# Reading the interface of a minibinder and a Brevundimonas protein

The starting design is a helical minibinder of 81 residues. It sits against a Brevundimonas protein of the polyketide cyclase / dehydrase and lipid transport family, possibly a single domain of it.

Target: MDFRVENKIGVPATSDALWEVLSDLGRWPHWNPVFVEAEGALGFGAPLSLVERIEGLGERRVQARLGDWVPYSKLVWAEKRGWQFTSTRYVLIDEIARGSCIVTNGEIYGGMRGESWFMKHRRSLRLACETMNEALRDQALARES

Starting binder: MSLLMELLKEVIEALRNPKKGESKNQAFKKLKQDYLKKAKKKGIDVKEFQKKIHEVPKFVYELVRKGKSDDEIIEIFKKLQ

Predicted starting complex, target first:
């Protein structure tokens, strides 16, 4: 069983615009209803401190580390809470034609507590991915206009 | 000049002076594919070279954001070889 939530949307914007919004980590609270506080900068293994607001679940502090990233294409961060909870969050940008992207926003849960968290809240967690995708789309389109 | 240095220079160019109608996303994908093919033709260990290709856009992106010149980026890269 794969303990994953994922949302994909088409965005009529450039990957440049999407990446400029996504990679400015400290400004996430200005456009992103899911992350109402954010502190961090790009760098492999760099700390990323977030406050995540998930509809129906409230707010929680996320103390994450950045994983692999690819300019204009991919951002990954991961959280570990004790020995039984992991999560890996990712945003992927695929520009399939000029000014036309597919954006994927997802999260994979691991460890006994992570898997339980997923099973209990999968609808709210998937909605958070969808909400962030739509906010990212809207912000990127606003910058291009 | 090594293949990796050639790639580095092309990534710098794509980042600073993107071609009209081509995004950096598309340019980086094409460059990675092109240089993997070049490495295969030269008999270079593809698995090890692919790891290095993956890191070049990140390296260039970070240094450009820090305000480094093309010459500075090239010099830093040479020292890490």
């Amino acid at each position: 069983m794969d303990f994953r939530v994922e949302n994909k949307i088409g965005v009529p914007a450039t990957s440049d615009a999407l990446w400029e919004v996504l990679s400015d980590l400290g400004r996430w609270p200005h456009w992103n209803p899911v992350f109402v506080e954010a502190e961090g900068a790009l760098g492999f293994g760099a700390p990323l401190s977030l406050v995540e607001r998930i509809e129906g679940l409230g707010e929680r502090r996320v103390q994450a580390r950045l994983g692999d990233w690819v300019p204009y294409s991919k951002l990954v961060w991961a959280e570990k809470r004790g020995w039984q909870f992991t999560s890996t969050r990712y945003v992927l940008i695929d520009e399939i034609a000029r000014g036309s992207c597919i954006v994927t926003n997802g999260e994979i849960y691991g460890g006994m507590r992570g898997e339980s968290w997923f099973m209990k809240h999968r609808r709210s967690l998937r909605l958070a991915c969808e909400t962030m995708n739509e906010a990212l789309r809207d912000q990127a389109l606003a910058r291009e206009s | 000049m090594s293949l990796l240095m050639e790639l580095l220079k092309e990534v710098i160019e794509a980042l600073r002076n993107p071609k009209k109608g081509e995004s950096k996303n598309q340019a980086f994908k094409k460059l990675k594919q092109d240089y993997l093919k070049k490495a295969k033709k030269k008999g270079i260990d593809v698995k090890e070279f692919q790891k290095k290709i993956h890191e070049v856009p990140k390296f260039v992106y970070e240094l450009v954001r820090k305000g480094k010149s093309d010459d500075e980026i090239i010099e830093i890269f040479k020292k890490l070889q």

Binder helix 3 lies along the target's D68 to Y72 loop, with binder Y61 among target W19, L42, W69, P71 and Y72. Helices 1 and 2 also meet target Y72, while helix 2 and the loop before it make polar contacts with target D16 and the I93 to E95 strand.

All structures and binding outcomes here are computed predictions, not measurements. Each variant is built on the running best and compared with it.

## The aromatic patch

Problem 1. Evaluate F28->H: better binder, worse binder, or equivalent?

Solution. A worse binder, as predicted. Histidine in helix 2 still rests on target Y72, but binder H54 loses its hydrogen bond to target D68. The more polar ring may suit the tyrosine face less well.

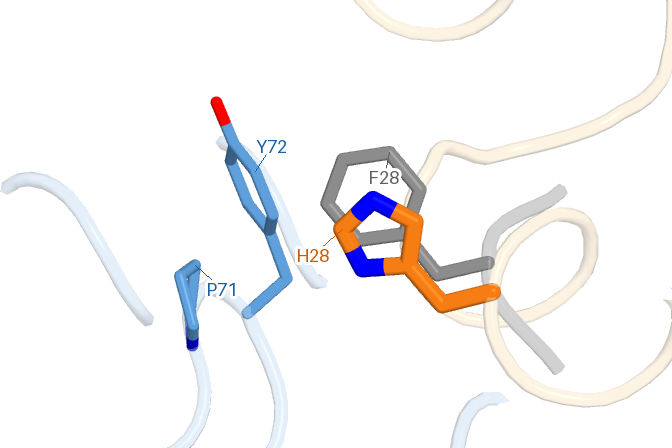
F28->H beside target P71 and Y72, with the old side chain gray, the new one orange and target residues blue. In every panel, a dashed line is a polar contact in that particular model; the text follows the consensus of the predictions, so the two can differ.

Problem 2. For binding, is L15->M + Y61->I an upgrade or a downgrade?

Solution. A large predicted downgrade, with no reliable placement of the binder. Binder L15 originally touches target Y72, and binder Y61 fills the aromatic patch and hydrogen-bonds to target W19. Isoleucine offers neither ring nor hydroxyl, making it the likelier culprit, but the swaps are not separated.

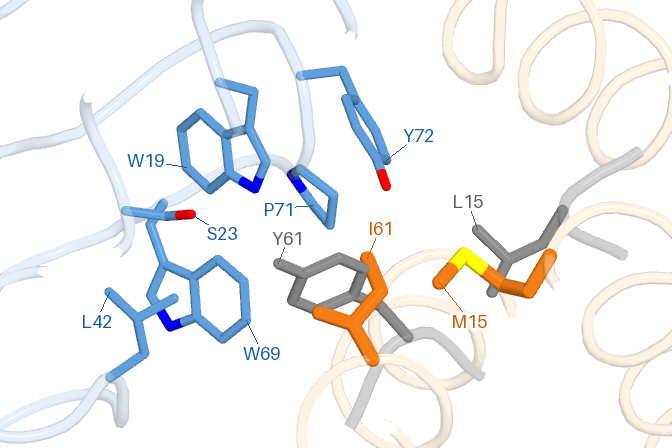
L15->M + Y61->I with target W19, L42, W69, P71 and Y72.

Problem 3. Is K58->N bad news for binding?

Solution. No, the prediction is neutral. This helix 3 position trades a salt bridge with target D68 for a hydrogen bond to the backbone of target W69, and stays against that tryptophan. The salt bridge appears replaceable.

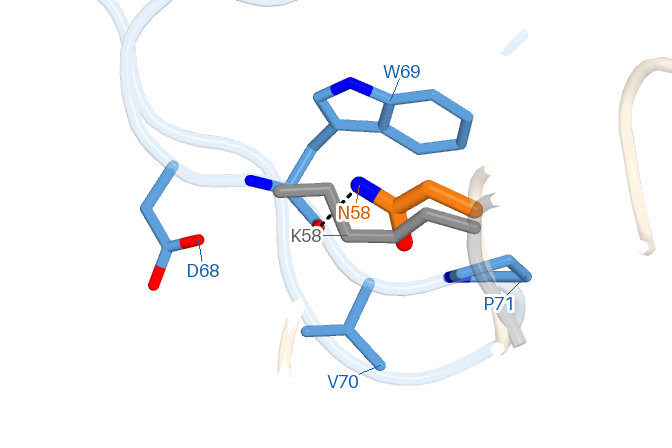
K58->N near target D68 and W69.

## The binder's loop and the charged rim

Problem 4. What happens to binding with S23->L + R65->M?

Solution. It is predicted to weaken sharply. The loop serine's hydrogen bond to target E95 gives way to leucine lying against target T14. Two backbone-involving hydrogen bonds appear elsewhere, but binder L15 leaves target Y72 and binder N25 loses contacts with target S15 and Y72. Neither residue at binder position 65 holds the target steadily, so suspicion falls on the loop swap.

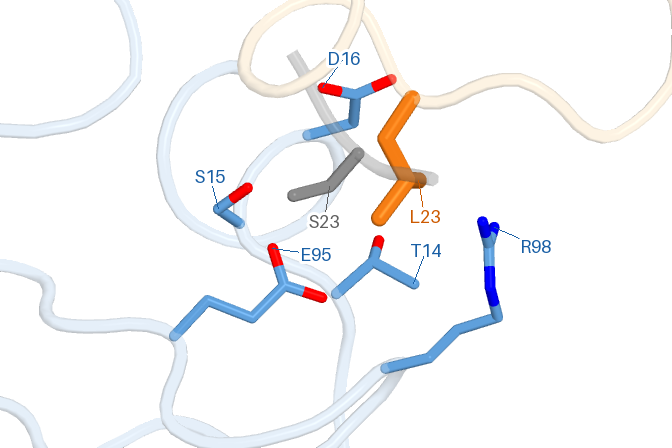
S23->L near target T14, E95 and R98.

Problem 5. A colleague thinks K24->L + K58->H binds more poorly than the running best. Is that so?

Solution. Yes, much more poorly in the prediction. Leucine in helix 2 keeps contact with target Y72 but cannot form the salt bridge with target D16. Histidine gives up the bridge to target D68 and makes the contacts asparagine made there harmlessly. That points toward the loss of binder K24, without isolating it.

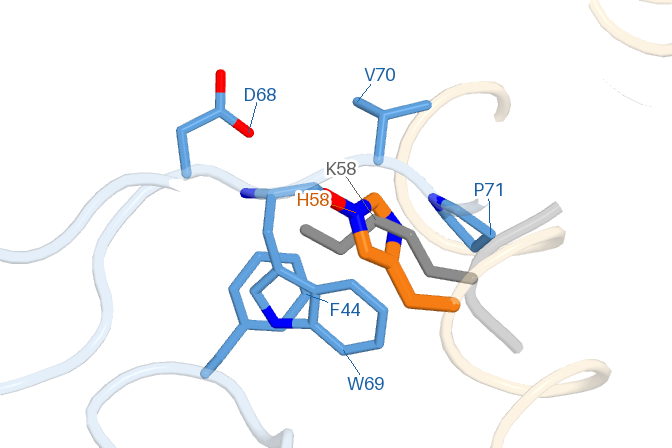
K58->H near target D68 and W69.

Problem 6. Evaluate K32->E: better, worse, or equivalent?

Solution. Equivalent, by prediction. This helix 2 lysine only grazes target V70, and glutamate makes no lasting contact, so charge seems to matter little here. Binder H54 again loses its bond to target D68, suggesting that this loss alone does not explain F28->H.

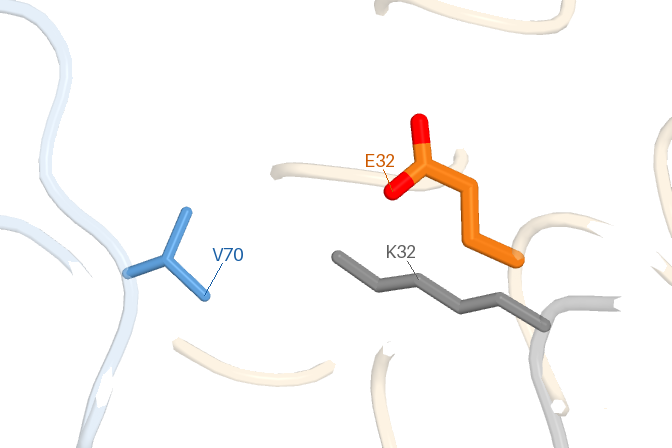
K32->E beside target V70.

## Helix 3 and the neighboring polar contacts

Problem 7. Is K58->G an upgrade or a downgrade?

Solution. A predicted upgrade, and it becomes the running best. The salt bridge to target D68 disappears, and glycine just brushes target F44, W69 and P71. Binder P57 now settles against target P71. Removing the side chain probably lets helix 3 approach more closely.

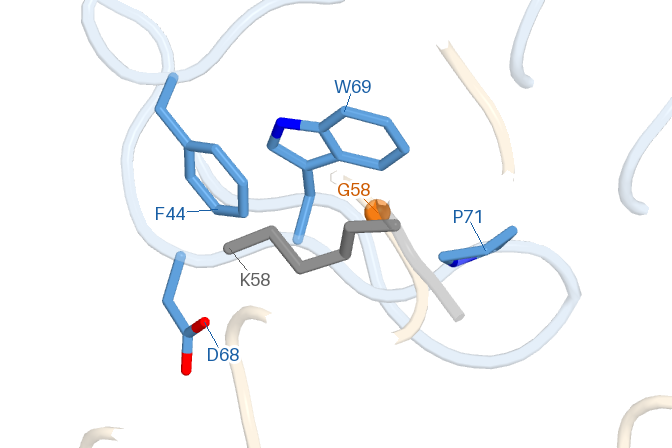
K58->G among target F44, D68, W69 and P71.

Problem 8. Does Y61->W spell trouble for binding?

Solution. No, predicted binding holds about level. Tryptophan loses the hydrogen bond to target W19, but covers the same patch and adds target S23. A broad aromatic surface seems to count for more than the hydroxyl.

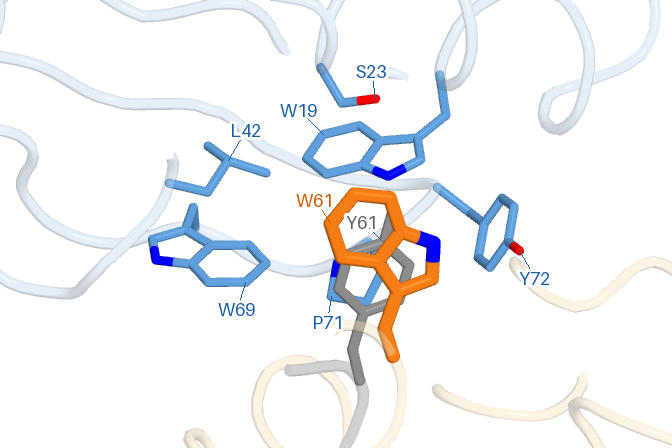
Y61->W among target W19, S23, L42, W69, P71 and Y72.

Problem 9. What happens to binding if we go with N25->A?

Solution. It is predicted to stay roughly unchanged. This helix 2 asparagine hydrogen-bonds to target S73 and the backbone of target Y72, I93 and E95, whereas alanine only skims the surface. Binder K29 also loses its salt bridge to target D94, while binder R65 gains one with target E20. Burying polar groups has a cost, which may offset much of the value of the asparagine's bonds.

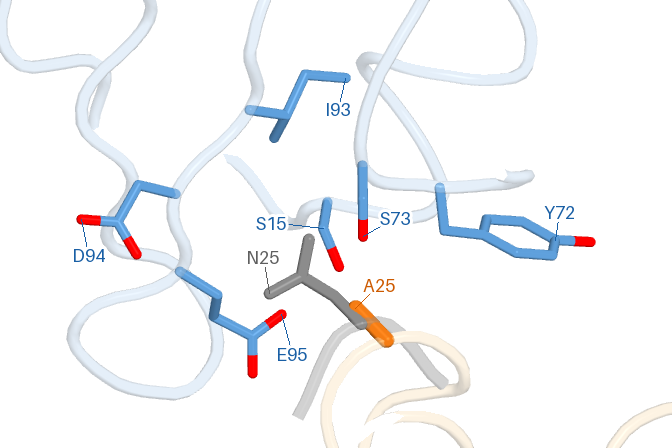
N25->A near target Y72, S73, I93 and E95.

Problem 10. Is a colleague right that G58->F binds more poorly than the running best?

Solution. Yes, the predicted drop is large. The new ring presses on target F44 and W69, but binder P57 loses target P71 and binder E62 loses target W69. The bulk likely props helix 3 away from the surface.

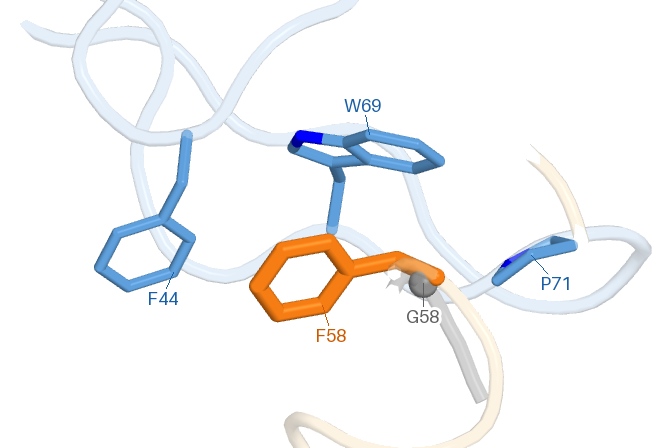
G58->F beside target F44, W69 and P71.

Problem 11. Evaluate S23->H: better, worse, or equivalent?

Solution. Far worse in the prediction. Histidine lies against target E95, A97 and R98, but the serine's hydrogen bond to target E95 is gone. As a lone swap, this suggests that the binder's loop needs the small hydroxyl side chain, for its bond, its size or both.

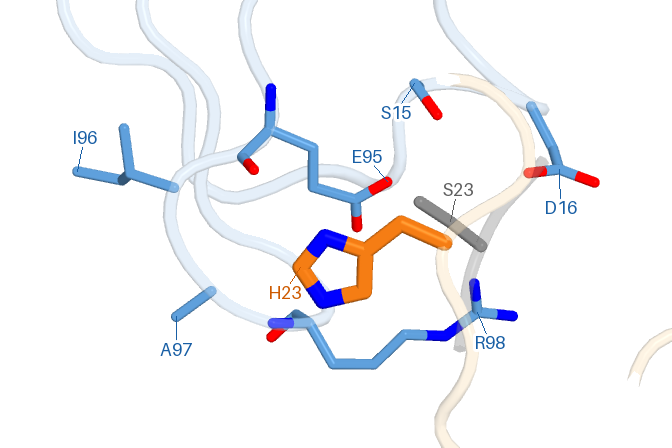
S23->H near target E95, A97 and R98.

## The binding faces of helices 2 and 3

Problem 12. Is F28->L + E62->L an upgrade or a downgrade?

Solution. A predicted upgrade, and both swaps join the running best. Binder L28 touches target P71 and Y72 only lightly, and binder K24 gains a hydrogen bond to that tyrosine. In helix 3, leucine takes over the glutamate's contact with target W69. A nonpolar side chain plausibly suits that ring better, though neither swap can be credited alone.

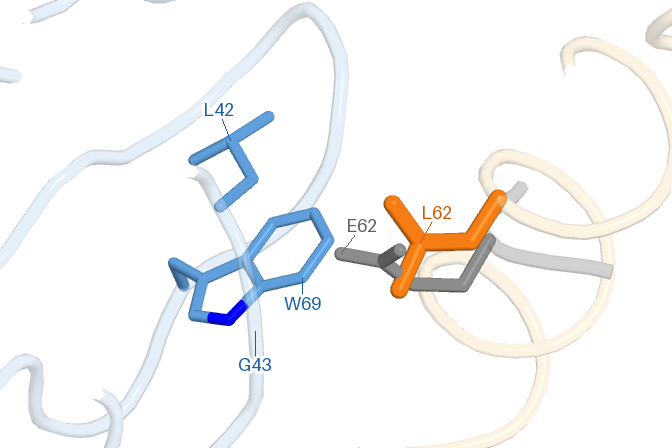
E62->L near target L42 and W69.

Problem 13. Is G58->W bad news for binding?

Solution. Yes, binding is predicted to suffer. Tryptophan leans on target F44 and W69, while the light touch on target P71 goes and binder E55 loses target F44. As with phenylalanine, a large ring seems to displace its neighbors.

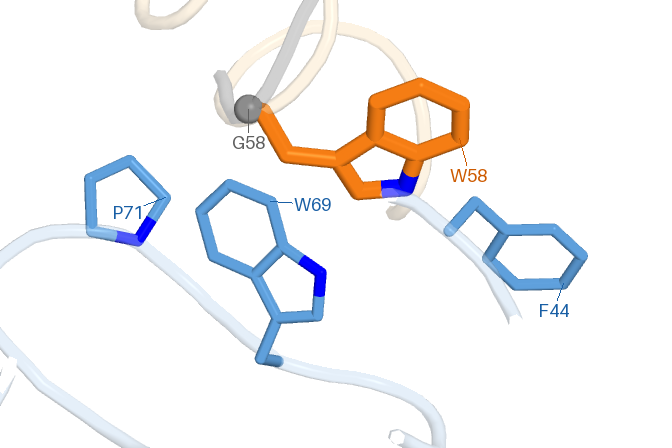
G58->W beside target F44, W69 and P71.

Problem 14. What does E55->Q do to binding?

Solution. Very little, by prediction. Glutamate and glutamine have nearly the same shape, and both lie against target F44 from helix 3. The charge appears unimportant to this contact.

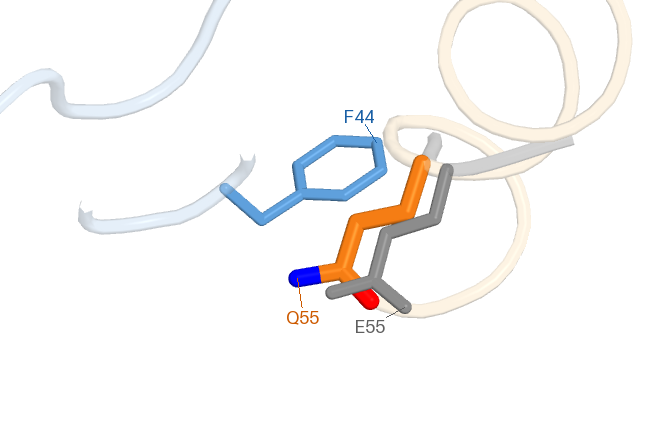
E55->Q beside target F44.

Problem 15. A colleague expects S23->K + E55->A to bind more poorly than the running best. Does it?

Solution. Yes, far more poorly in the prediction. Lysine touches target T14 and E95 without replacing the serine's hydrogen bond, and alanine hardly reaches target F44. Binder N25 shifts from target E95 toward Y72, and binder K29 loses target D94. This fits the earlier loop swaps, though the alanine may contribute.

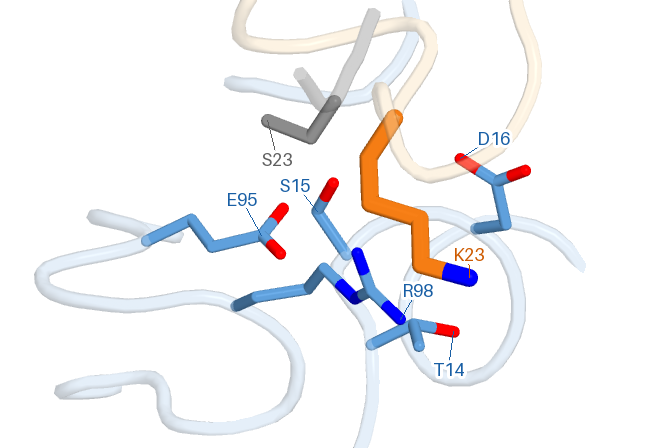
S23->K near target T14 and E95.

Problem 16. Evaluate P57->M: better, worse, or equivalent?

Solution. A better binder, as predicted, and the new running best. Proline's contact with target P71 becomes a light touch on target V70 and P71. Binder H54 gains target V70, while binder N25 loses its bond to target S73. These contacts hardly explain the gain; removing a proline may let helix 3 form more regularly.

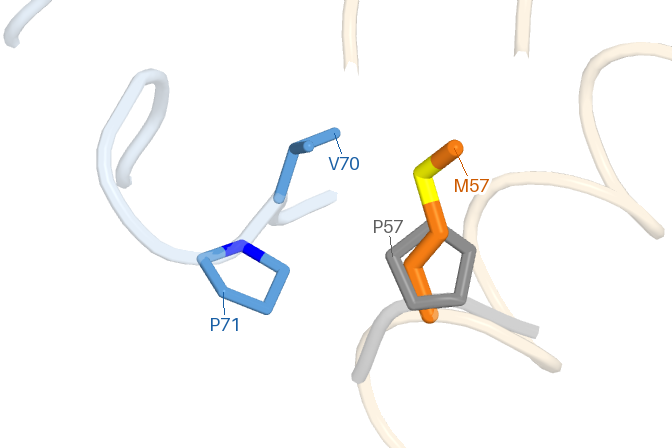
P57->M beside target V70 and P71.

Problem 17. Is L15->Q + N25->D an upgrade or a downgrade?

Solution. A predicted downgrade. Glutamine in helix 1 stays on target Y72 and adds a hydrogen bond, but aspartate loses all the asparagine's backbone bonds. Binder K24 and Q26 lose target D16 and E95 respectively, although binder L28 and L62 gain packing. Since alanine is tolerated at position 25, a negative charge near the acidic target strand may be the trouble, but the glutamine is not cleared.

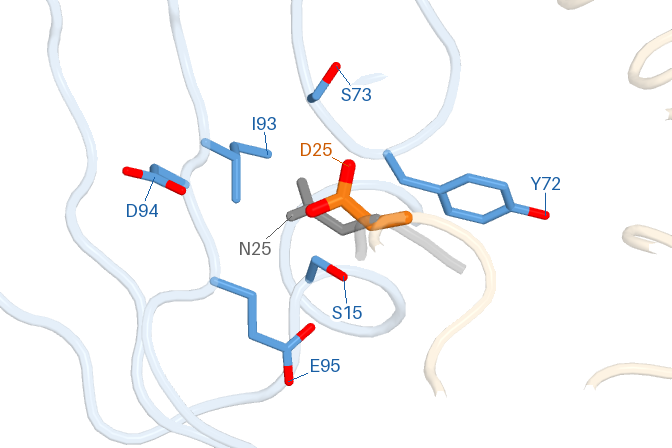
N25->D near target Y72, I93, D94 and E95.

Problem 18. Is G58->W + L62->F bad news for binding?

Solution. Yes, predicted binding falls steeply. Binder F62 keeps target W69 and reaches L42, but binder W58 touches only target W69, and binder E55 loses target F44. The tryptophan is already unfavorable alone, and a second ring one helical turn away may add to the crowding.

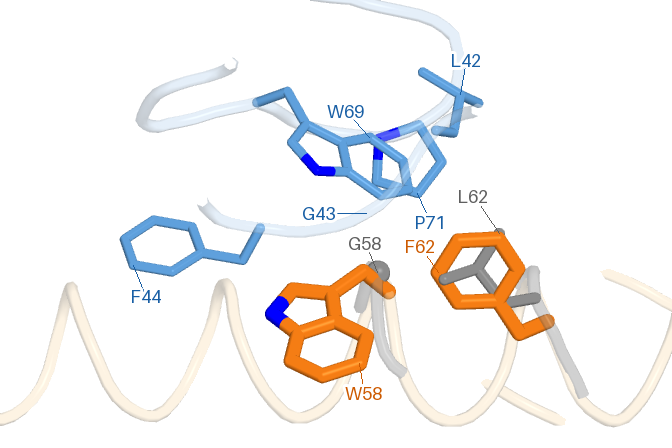
G58->W + L62->F near target L42, F44 and W69.

## What the target wants

The best design carries F28->L + P57->M + K58->G + E62->L. It is predicted to bind far better than the start, with a confidently modelled interface.

Final binder: MSLLMELLKEVIEALRNPKKGESKNQALKKLKQDYLKKAKKKGIDVKEFQKKIHEVMGFVYLLVRKGKSDDEIIEIFKKLQ

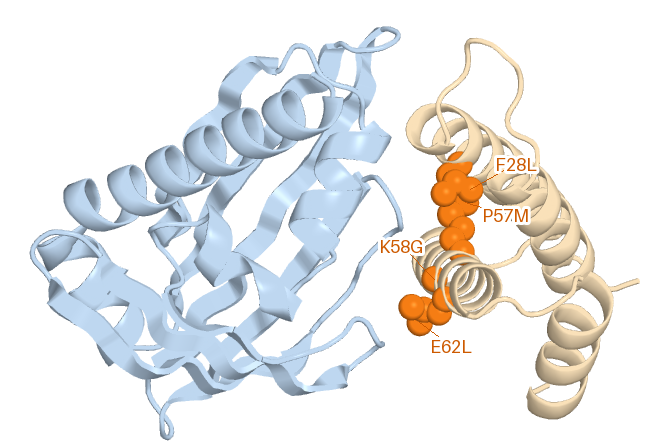
The final complex, target pale blue and binder pale orange, with side chains that differ from the start as orange spheres.

The predictions favor a close fit of helix 3 against the target's aromatic patch. That means tyrosine or tryptophan at binder position 61, glycine at 58, and methionine over proline at 57. Leucines at binder 28 and 62, facing target Y72 and W69, are favored as a pair.

On the polar side, they favor binder S23 bonded to target E95 and, less certainly, binder K24 paired with target D16. Binder position 25 accepts asparagine or alanine, and charge seems to matter little at 32 and 55.

The predictions discourage large rings at binder 58, bulkier replacements for binder S23 and histidine at binder 28. On evidence from paired swaps only, they also caution against isoleucine at binder 61 and aspartate at binder 25.